# Reading an Interface: A Binder for the Molybdopterin Synthase Sulfur Carrier Subunit

The target is the molybdopterin synthase sulfur carrier subunit from Bacteroidota, possibly a single domain of it.

Target sequence: MKLKILAFGITKDIFGTSQQEITIKDAITVQQLKSILEEEFPELKKLRSYFIAVNEEYAEEDRMITETDEIAIIPPVSGG

Starting binder, and the first reference: QVISSKELQIILFAALNGPKVFKSESLYKKVLEVLIKFLEEVKKNVGEDDEDVEENIDTVLEILRWLKERVEKRMAQ

The two are predicted to dock like this:
């Protein structure tokens, strides 16, 4: 299945695009998604406090994600 | 500083929880429009020494506009 991941702010610079795609075998958790993205895009680790939104809602680490979900990386808006 | 990072975080949390809070898509859309206009105005008052603040405002604006687009799509159905 293919997941489409929306990028905002600095995340667009890290991905090089406003929409990143990844291919996964089965449904994954938010935590697993973060691990996959950080492996492919190590600069995401610099953000550390970014959040995942699923279908326009903040998602907990154990939230399951499928190809029908709209996923967004919400970068930190803190001063550091 | 014209807006703090905490104030931006509050705006972002409110917007991302909007569908749960606002029972009316029309009201939610109006709230998003007000927030967008507010931050556009705040951005005009950001000094050149506050590039990080401007970048954070732009990021929140991108997210608000995305949310507004999604509300508009749902309302058009």
């Amino acid at each position: 299945m293919k997941l489409k991941i929306l990028a905002f702010g600095i995340t667009k610079d890290i991905f090089g695009t406003s929409q990143q795609e990844i291919t996964i075998k089965d449904a994954i958790t938010v935590q697993q998604l973060k691990s996959i993205l950080e492996e492919e895009f190590p600069e995401l680790k610099k953000l550390r406090s970014y959040f995942i939104a699923v279908n326009e809602e903040y998602a907990e680490e154990d939230r399951m994600i499928t190809e029908t979900d709209e996923i967004a990386i919400i970068p930190p808006v803190s001063g550091g | 500083q014209v807006i703090s990072s905490k104030e931006l975080q509050i705006i972002l949390f409110a917007a991302l929880n909007g569908p749960k809070v606002f029972k009316s898509e029309s009201l939610y859309k109006k709230v998003l429009e007000v927030l967008i206009k507010f931050l556009e105005e705040v951005k005009k008052n950001v000094g050149e020494d506050d590039e990080d603040v401007e970048e954070n405002i732009d990021t929140v604006l991108e997210i608000l506009r995305w949310l507004k687009e999604r509300v508009e799509k749902r309302m058009a159905q």

Every structure and every binding outcome here is computed by a model; none has been measured in an experiment.

## The third helix and the first

Is this binder improved by Glu55Pro together with Leu67Phe? It appears not; binding is predicted to worsen, and the reference stays as it is. Both residues sit on the binder's helix 3. Glu55 has only a marginal contact with the target's Ile10, and Pro55 has none. Leu67 lies against the target's Glu56, and Phe67 does the same, so the larger ring reaches nothing new. Elsewhere, the binder's Arg70 adds a salt bridge with the target's Glu56, while Leu8 lets go of the target's Val77. These contacts don't explain the decline, and the two mutations can't be separated.

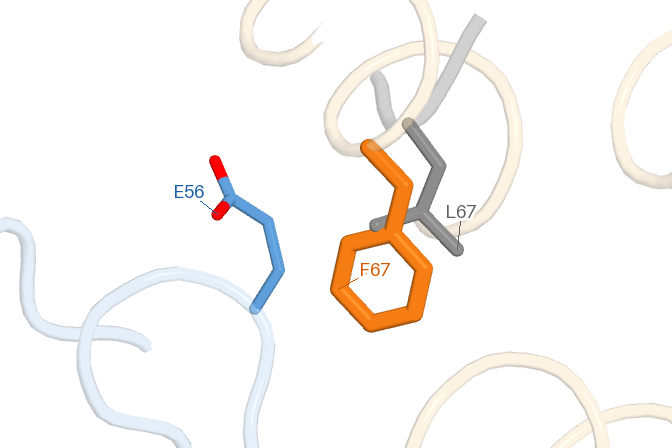
Leu67Phe beside the target's Glu56, with the old side chain in gray, the new one in orange and the target in blue. Each close-up shows one of several predicted models, with close polar atoms joined by dashes; a bond that most other predictions lack is treated as absent in the text.

How would you classify the Leu12Tyr, Leu16Ile variant: affinity-enhancing, affinity-reducing or neutral toward the target? Affinity-reducing, the model predicts, so the reference is kept. Leu12, on helix 1, rests against the target's Ile74. Tyr12 touches Phe51, Ile74 and Val77 and hydrogen-bonds to the backbone of Pro75. Leu16, in the loop that follows, covers the target's Tyr58 and Ile74; Ile16 keeps Ile74 but trades Tyr58 for Phe51. Why should more contacts come with weaker predicted binding? Perhaps the bulkier, more polar tyrosine fits poorly in a greasy spot, but the contact list alone doesn't show it.

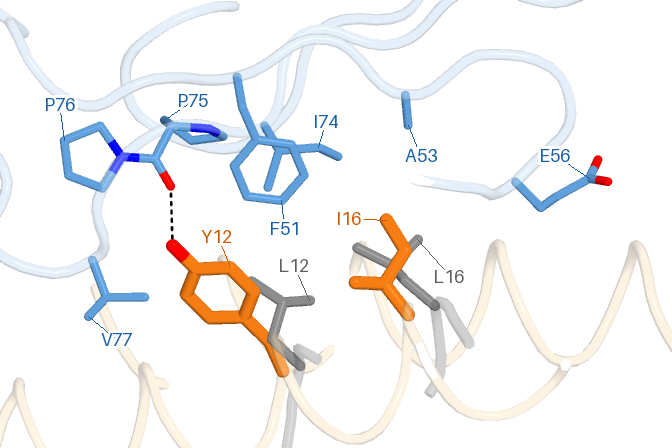
Leu16Ile and Leu12Tyr, with the target's Phe51, Ala53, Glu56, Ile74, Pro75, Pro76 and Val77.

## The loop facing the target's acidic stretch

Suppose someone claims that the Pro19Lys variant is a better binder than the reference. Agree or disagree? Agree: it is predicted to bind better, and it becomes the new reference. Position 19 is in the binder's loop after helix 1. Pro19 only grazes the target's Glu56. Lys19 settles against Glu56, and its side chain hydrogen-bonds to the backbone of the target's Asn55. Leu8 loses its contact with Val77, yet the prediction still improves. The likely reason is charge: a positive lysine suits a stretch of target that carries Glu56 and Glu57, where proline offers neither charge nor a polar side chain.

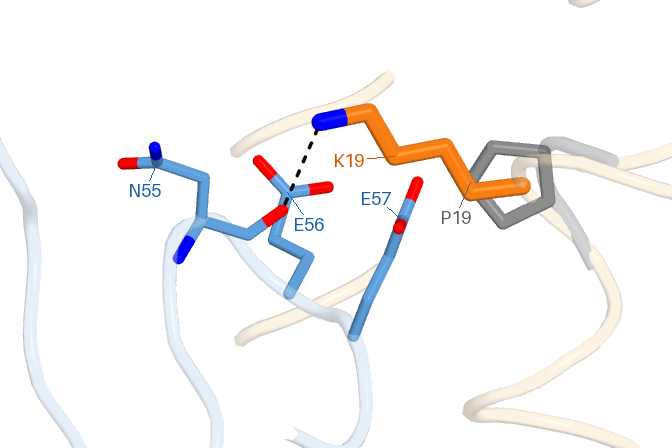
Pro19Lys, with the target's Asn55, Glu56 and Glu57.

Relative to this new reference, is the Asn17Gly, Lys20Arg, Asp52Arg variant a tighter or a looser binder of the target? Tighter, by prediction, and it is carried forward. Asn17, in the same loop, has a slight contact with the target's Tyr58; Gly17 instead forms a backbone-to-backbone hydrogen bond with Glu56. Lys20 makes only faint contact with Glu57, whereas Arg20 lies against it and forms a salt bridge. Position 52, on helix 3, has no steady target contact before or after. Opposite charges meeting at Glu57 probably help, but three mutations arrive together, so none can claim the gain.

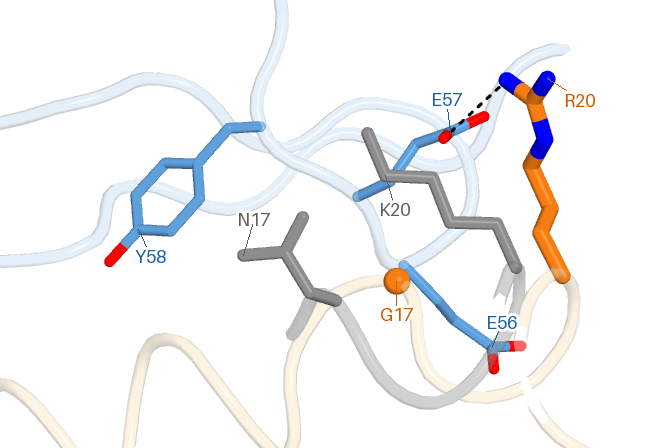
Asn17Gly and Lys20Arg, with the target's Glu56, Glu57 and Tyr58.

## Helix 1, helix 3 and the target's tail

Would Phe13Tyr with Thr59Val be a gain or a loss for binding to the target? Neither one, according to the model; the reference stands. On helix 1, Phe13 sits against the target's Tyr58, and Tyr13 holds the same contact. On helix 3, Thr59 touches the target's Gly9 and Pro75, while Val59 keeps only Pro75. The neighboring Asn56 also loses its hydrogen bond to the backbone of Val77, and Val60 loses its contact with that residue. The changes are modest in kind, which may be why little shifts: tyrosine keeps phenylalanine's aromatic ring, and valine is close to threonine in size.

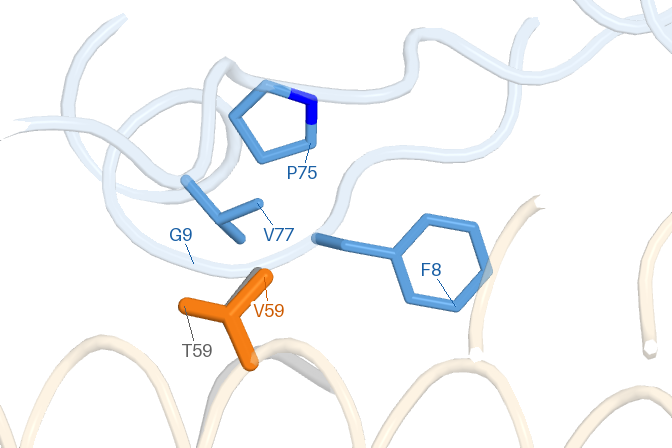
Thr59Val, with the target's Phe8, Gly9, Pro75 and Val77.

Is the Gln9Pro, Phe13Met, Leu16Val variant going to bind the target worse? No, about equally, the model predicts, and the reference is unchanged. Gln9, on helix 1, touches the target's Val77; Pro9 touches Val77 and Ser78. Met13 retains only a weak hold on Tyr58, where Phe13 has a steady one. In the loop, Leu16 covers Tyr58 and Ile74, while the shorter Val16 meets Glu57 and Tyr58. Contacts are both won and lost, so they may offset one another, though the separate effects stay hidden.

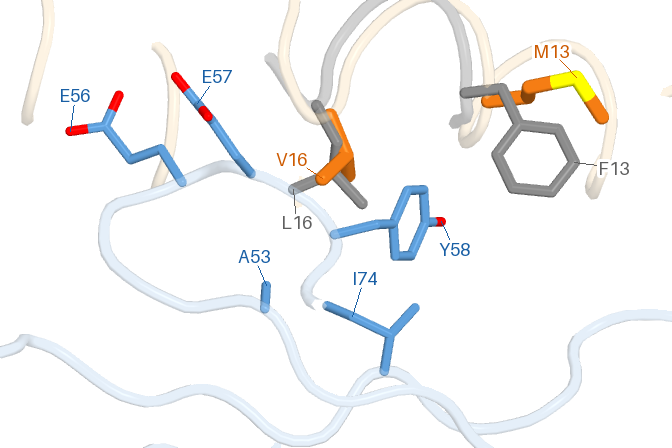
Leu16Val and Phe13Met, with the target's Ala53, Glu56, Glu57, Tyr58 and Ile74.

Is the binder improved by Gln9Leu and Arg74Asn? It appears not; predicted binding worsens, and the reference remains. Leu9 keeps the contact that Gln9 makes with the target's Val77. Arg74, near the end of helix 3, forms a salt bridge with the target's Glu56, and Asn74 makes no steady contact at all. The loop suffers too: Leu16 loses Tyr58 and Ile74, and Gly17 loses its backbone hydrogen bond with Glu56. Losing a positive charge opposite a glutamate is a plausible cause, but Gln9Leu came along with it and can't be cleared.

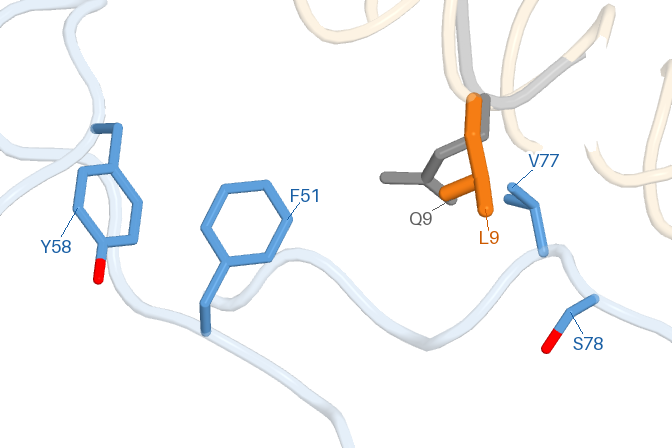
Gln9Leu, with the target's Phe51, Tyr58, Val77 and Ser78.

Now Gln9Ile with Glu62Gln: is this variant affinity-enhancing, affinity-reducing or neutral? Neutral, by prediction, so the reference holds. Ile9 has just a light contact with the target's Val77 and Ser78, less than Gln9 had with Val77. On helix 3, Glu62 hydrogen-bonds to the backbone of the target's Gly9 and forms a salt bridge with Lys12. Gln62 keeps the first bond and replaces the salt bridge with an uncharged-to-charged hydrogen bond to Lys12. That preserved polar pairing may cushion the lost charge. Leu16 again loses Tyr58 and Ile74, while Thr59 gains Val77.

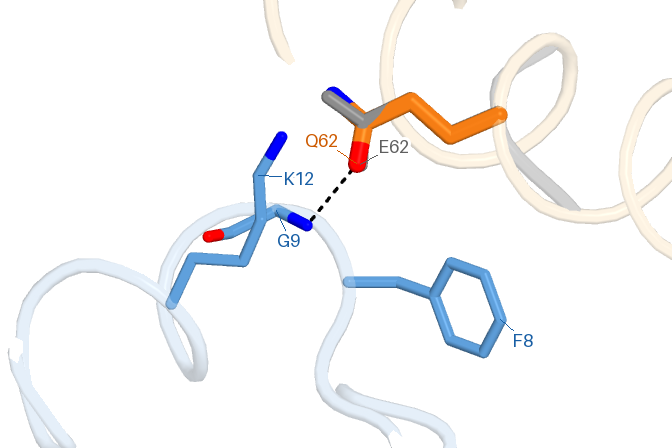
Glu62Gln, with the target's Phe8, Gly9 and Lys12.

## Helix 2, the loop and the outward faces

Someone claims that the Glu33Ser variant binds better than the reference. Do you agree? Disagree; it is predicted to be about equal, and the reference stays. Residue 33 is on helix 2, where neither glutamate nor serine has a steady contact with the target. With no partner at stake, swapping a charged side chain for a small polar one would be expected to matter little.

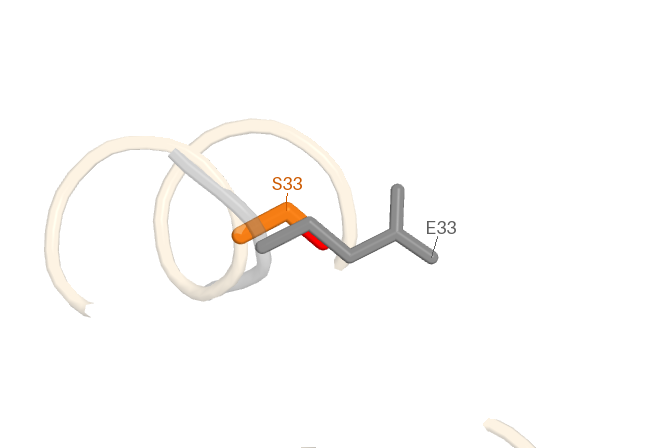
Glu33Ser, with no target residue close enough to be drawn.

Relative to the reference, is the Leu16Val, Val31Ala variant tighter or looser? Tighter, the model predicts, and it becomes the new reference. In the loop, Leu16 lies over the target's Tyr58 and Ile74; Val16 gives up Ile74, keeps Tyr58 and adds Glu57. Nearby, Lys19 now also rests against Glu57, while Val60 loses Val77. Residue 31, on helix 2, touches no target residue in either form. The smaller valine may let the loop sit better against Glu57, but Val31Ala came with it, so the credit is shared.

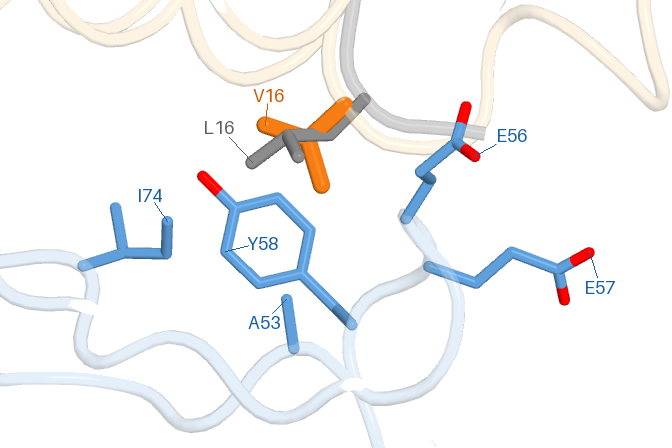
Leu16Val, with the target's Ala53, Glu56, Glu57, Tyr58 and Ile74.

Would Val2Leu and Asp49Arg be a gain or a loss? Neither one, by prediction; the reference is kept. Both positions are in loops away from the target, and none of the four side chains, old or new, makes steady contact with it. Even reversing a charge at position 49 leaves the predicted outcome level, presumably because no partner is in reach.

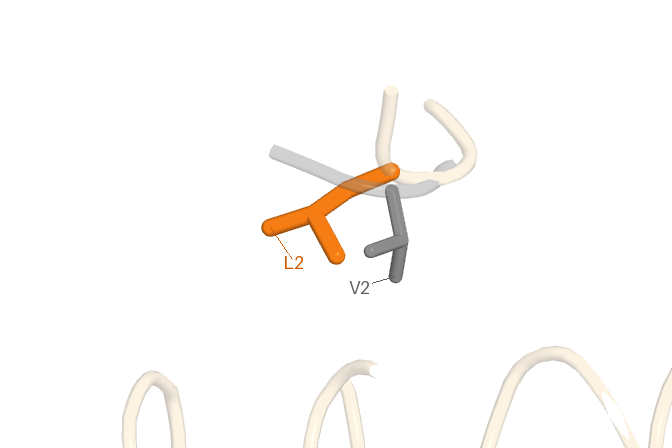
Val2Leu, with no target residue close enough to be drawn.

Is the Lys73Glu variant going to bind the target worse? No, about equally, the model expects, and the reference stays. Residue 73 is on helix 3, next to Arg74 in sequence, but neither lysine nor glutamate there has a steady target contact. Two contacts elsewhere disappear, Leu8 with the target's Val77 and Arg52 with its Gly79, without a predicted penalty. Those two look dispensable here.

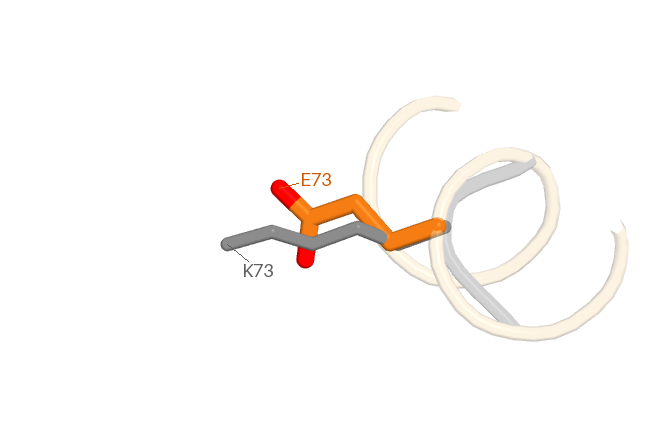
Lys73Glu, with no target residue close enough to be drawn.

Is the binder improved by Val71Ala? It appears not; nothing changes in the prediction, nor does the reference. This helix 3 position also has no steady target contact, before or after. Lys19 gains a salt bridge with the target's Glu56, and Arg52 loses Gly79. Trimming a side chain that meets no target residue would be expected to cost little.

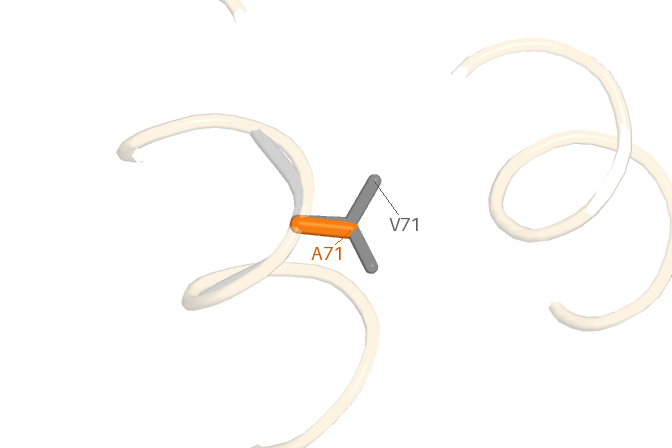
Val71Ala, with no target residue close enough to be drawn.

## Trp66 and Leu8

How would you classify the variant carrying Phe13Met, Glu41Arg and Trp66Phe? Affinity-reducing, by prediction, so the reference holds. Trp66, on helix 3, touches the target's Leu6, Phe8, Glu56, Glu70 and Ala72 and hydrogen-bonds to Glu70. Phe66 keeps Leu6, Phe8 and Glu70 but loses the other two contacts and the hydrogen bond. Met13 makes a firmer contact with Tyr58 than Phe13 does, and residue 41, on helix 2, has no steady contact either way. Other contacts are both gained and lost around Val77. With three mutations at once, the cause stays open.

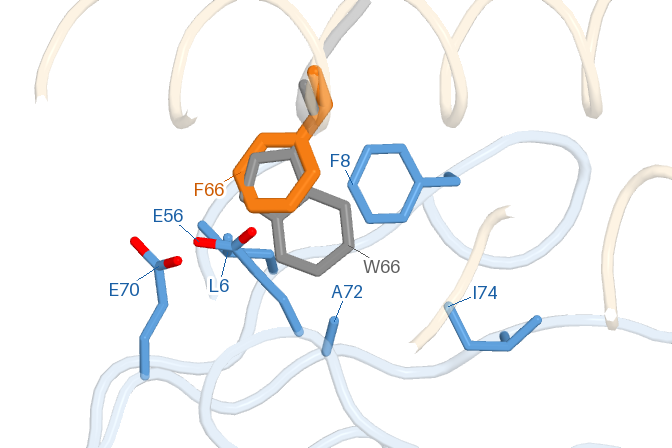
Trp66Phe in the variant with Phe13Met and Glu41Arg, with the target's Leu6, Phe8, Glu56, Glu70, Ala72 and Ile74.

Try Trp66Phe again, this time with Gln1Ser and Leu35Met. Is that a better binder than the reference? Disagree; it is predicted to be about equal, and the reference stays. Phe66 shows the same losses as before: Glu56, Ala72 and the hydrogen bond to Glu70. Residues 1 and 35 have no steady target contact in either form. So Trp66Phe alone is not enough to account for the previous decline. Phenylalanine's aromatic ring probably preserves much of the greasy contact with Leu6 and Phe8.

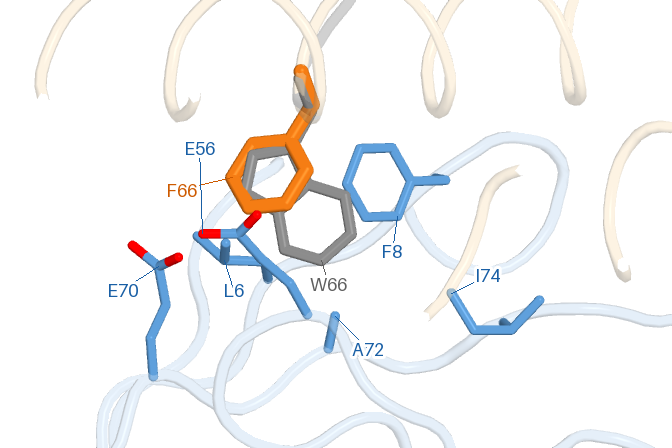
Trp66Phe in the variant with Gln1Ser and Leu35Met, with the target's Leu6, Phe8, Glu56, Glu70, Ala72 and Ile74.

Relative to the reference, is the Leu8Trp variant tighter or looser? Looser, the model predicts, and the reference is kept. Leu8, on helix 1, lies against the target's Val77, and so does Trp8. Val60 gains Val77, but Gln9 loses it. Here a single mutation carries the result. Tryptophan is much larger than leucine, so it may crowd its surroundings without gaining a new partner on the target.

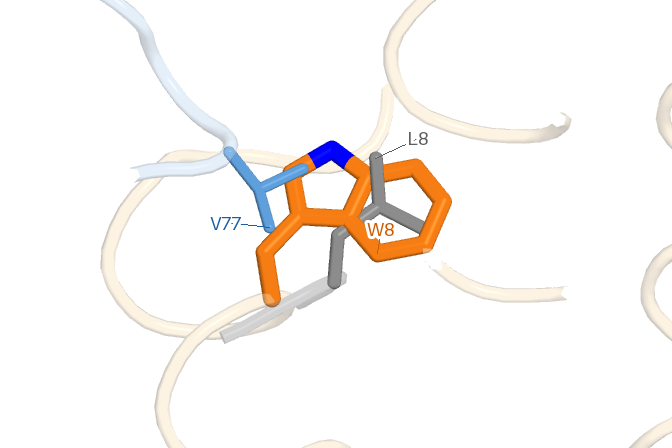
Leu8Trp, with the target's Val77.

The best design overall is the last reference, which carries Leu16Val, Asn17Gly, Pro19Lys, Lys20Arg, Val31Ala and Asp52Arg and is predicted to bind far better than the starting binder.

Final binder: QVISSKELQIILFAAVGGKRVFKSESLYKKALEVLIKFLEEVKKNVGEDDERVEENIDTVLEILRWLKERVEKRMAQ

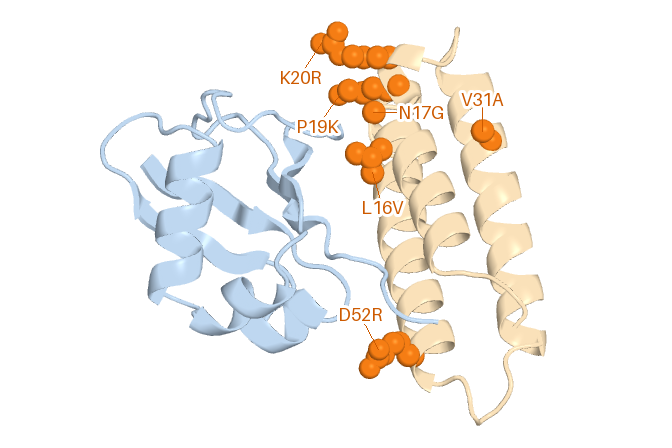
The whole final complex, with the target in pale blue, the binder in pale orange and the side chains that differ from the start as orange spheres.

## What this target wants from a binder

What do the predictions favor? First, positive charge facing the target's acidic residues. Lys19 is the clearest case, because it improved the prediction on its own. Arg20 against Glu57 fits the same idea, as does Arg74 against Glu56, though each was tested only alongside other mutations. At position 17, glycine came with a gain and a backbone hydrogen bond to Glu56, also in company.

Second, a greasy core of modest size. Ile63 meets the target's Phe8 and Ile74, and position 66 wants a large aromatic: tryptophan makes the most contacts, but phenylalanine can be tolerated. At position 16, valine appears in a better variant and an equal one, isoleucine in a worse one. At position 8, the predictions favor leucine and warn against tryptophan. Tyrosine at position 12 is also suspect, though not proven guilty.

Third, a polar partner at position 62 for Gly9's backbone and Lys12; glutamate or glutamine seems to serve. Position 13 accepts tyrosine, while methionine gives mixed results in mixed company.

What should be avoided? Extra bulk that finds no new partner, and the loss of positive charges that face glutamates. And don't simply count contacts: the tyrosine at position 12 came with more of them and a worse prediction. Positions 33, 71 and 73, which don't touch the target, tolerated their single mutations, so they offer freedom more than affinity.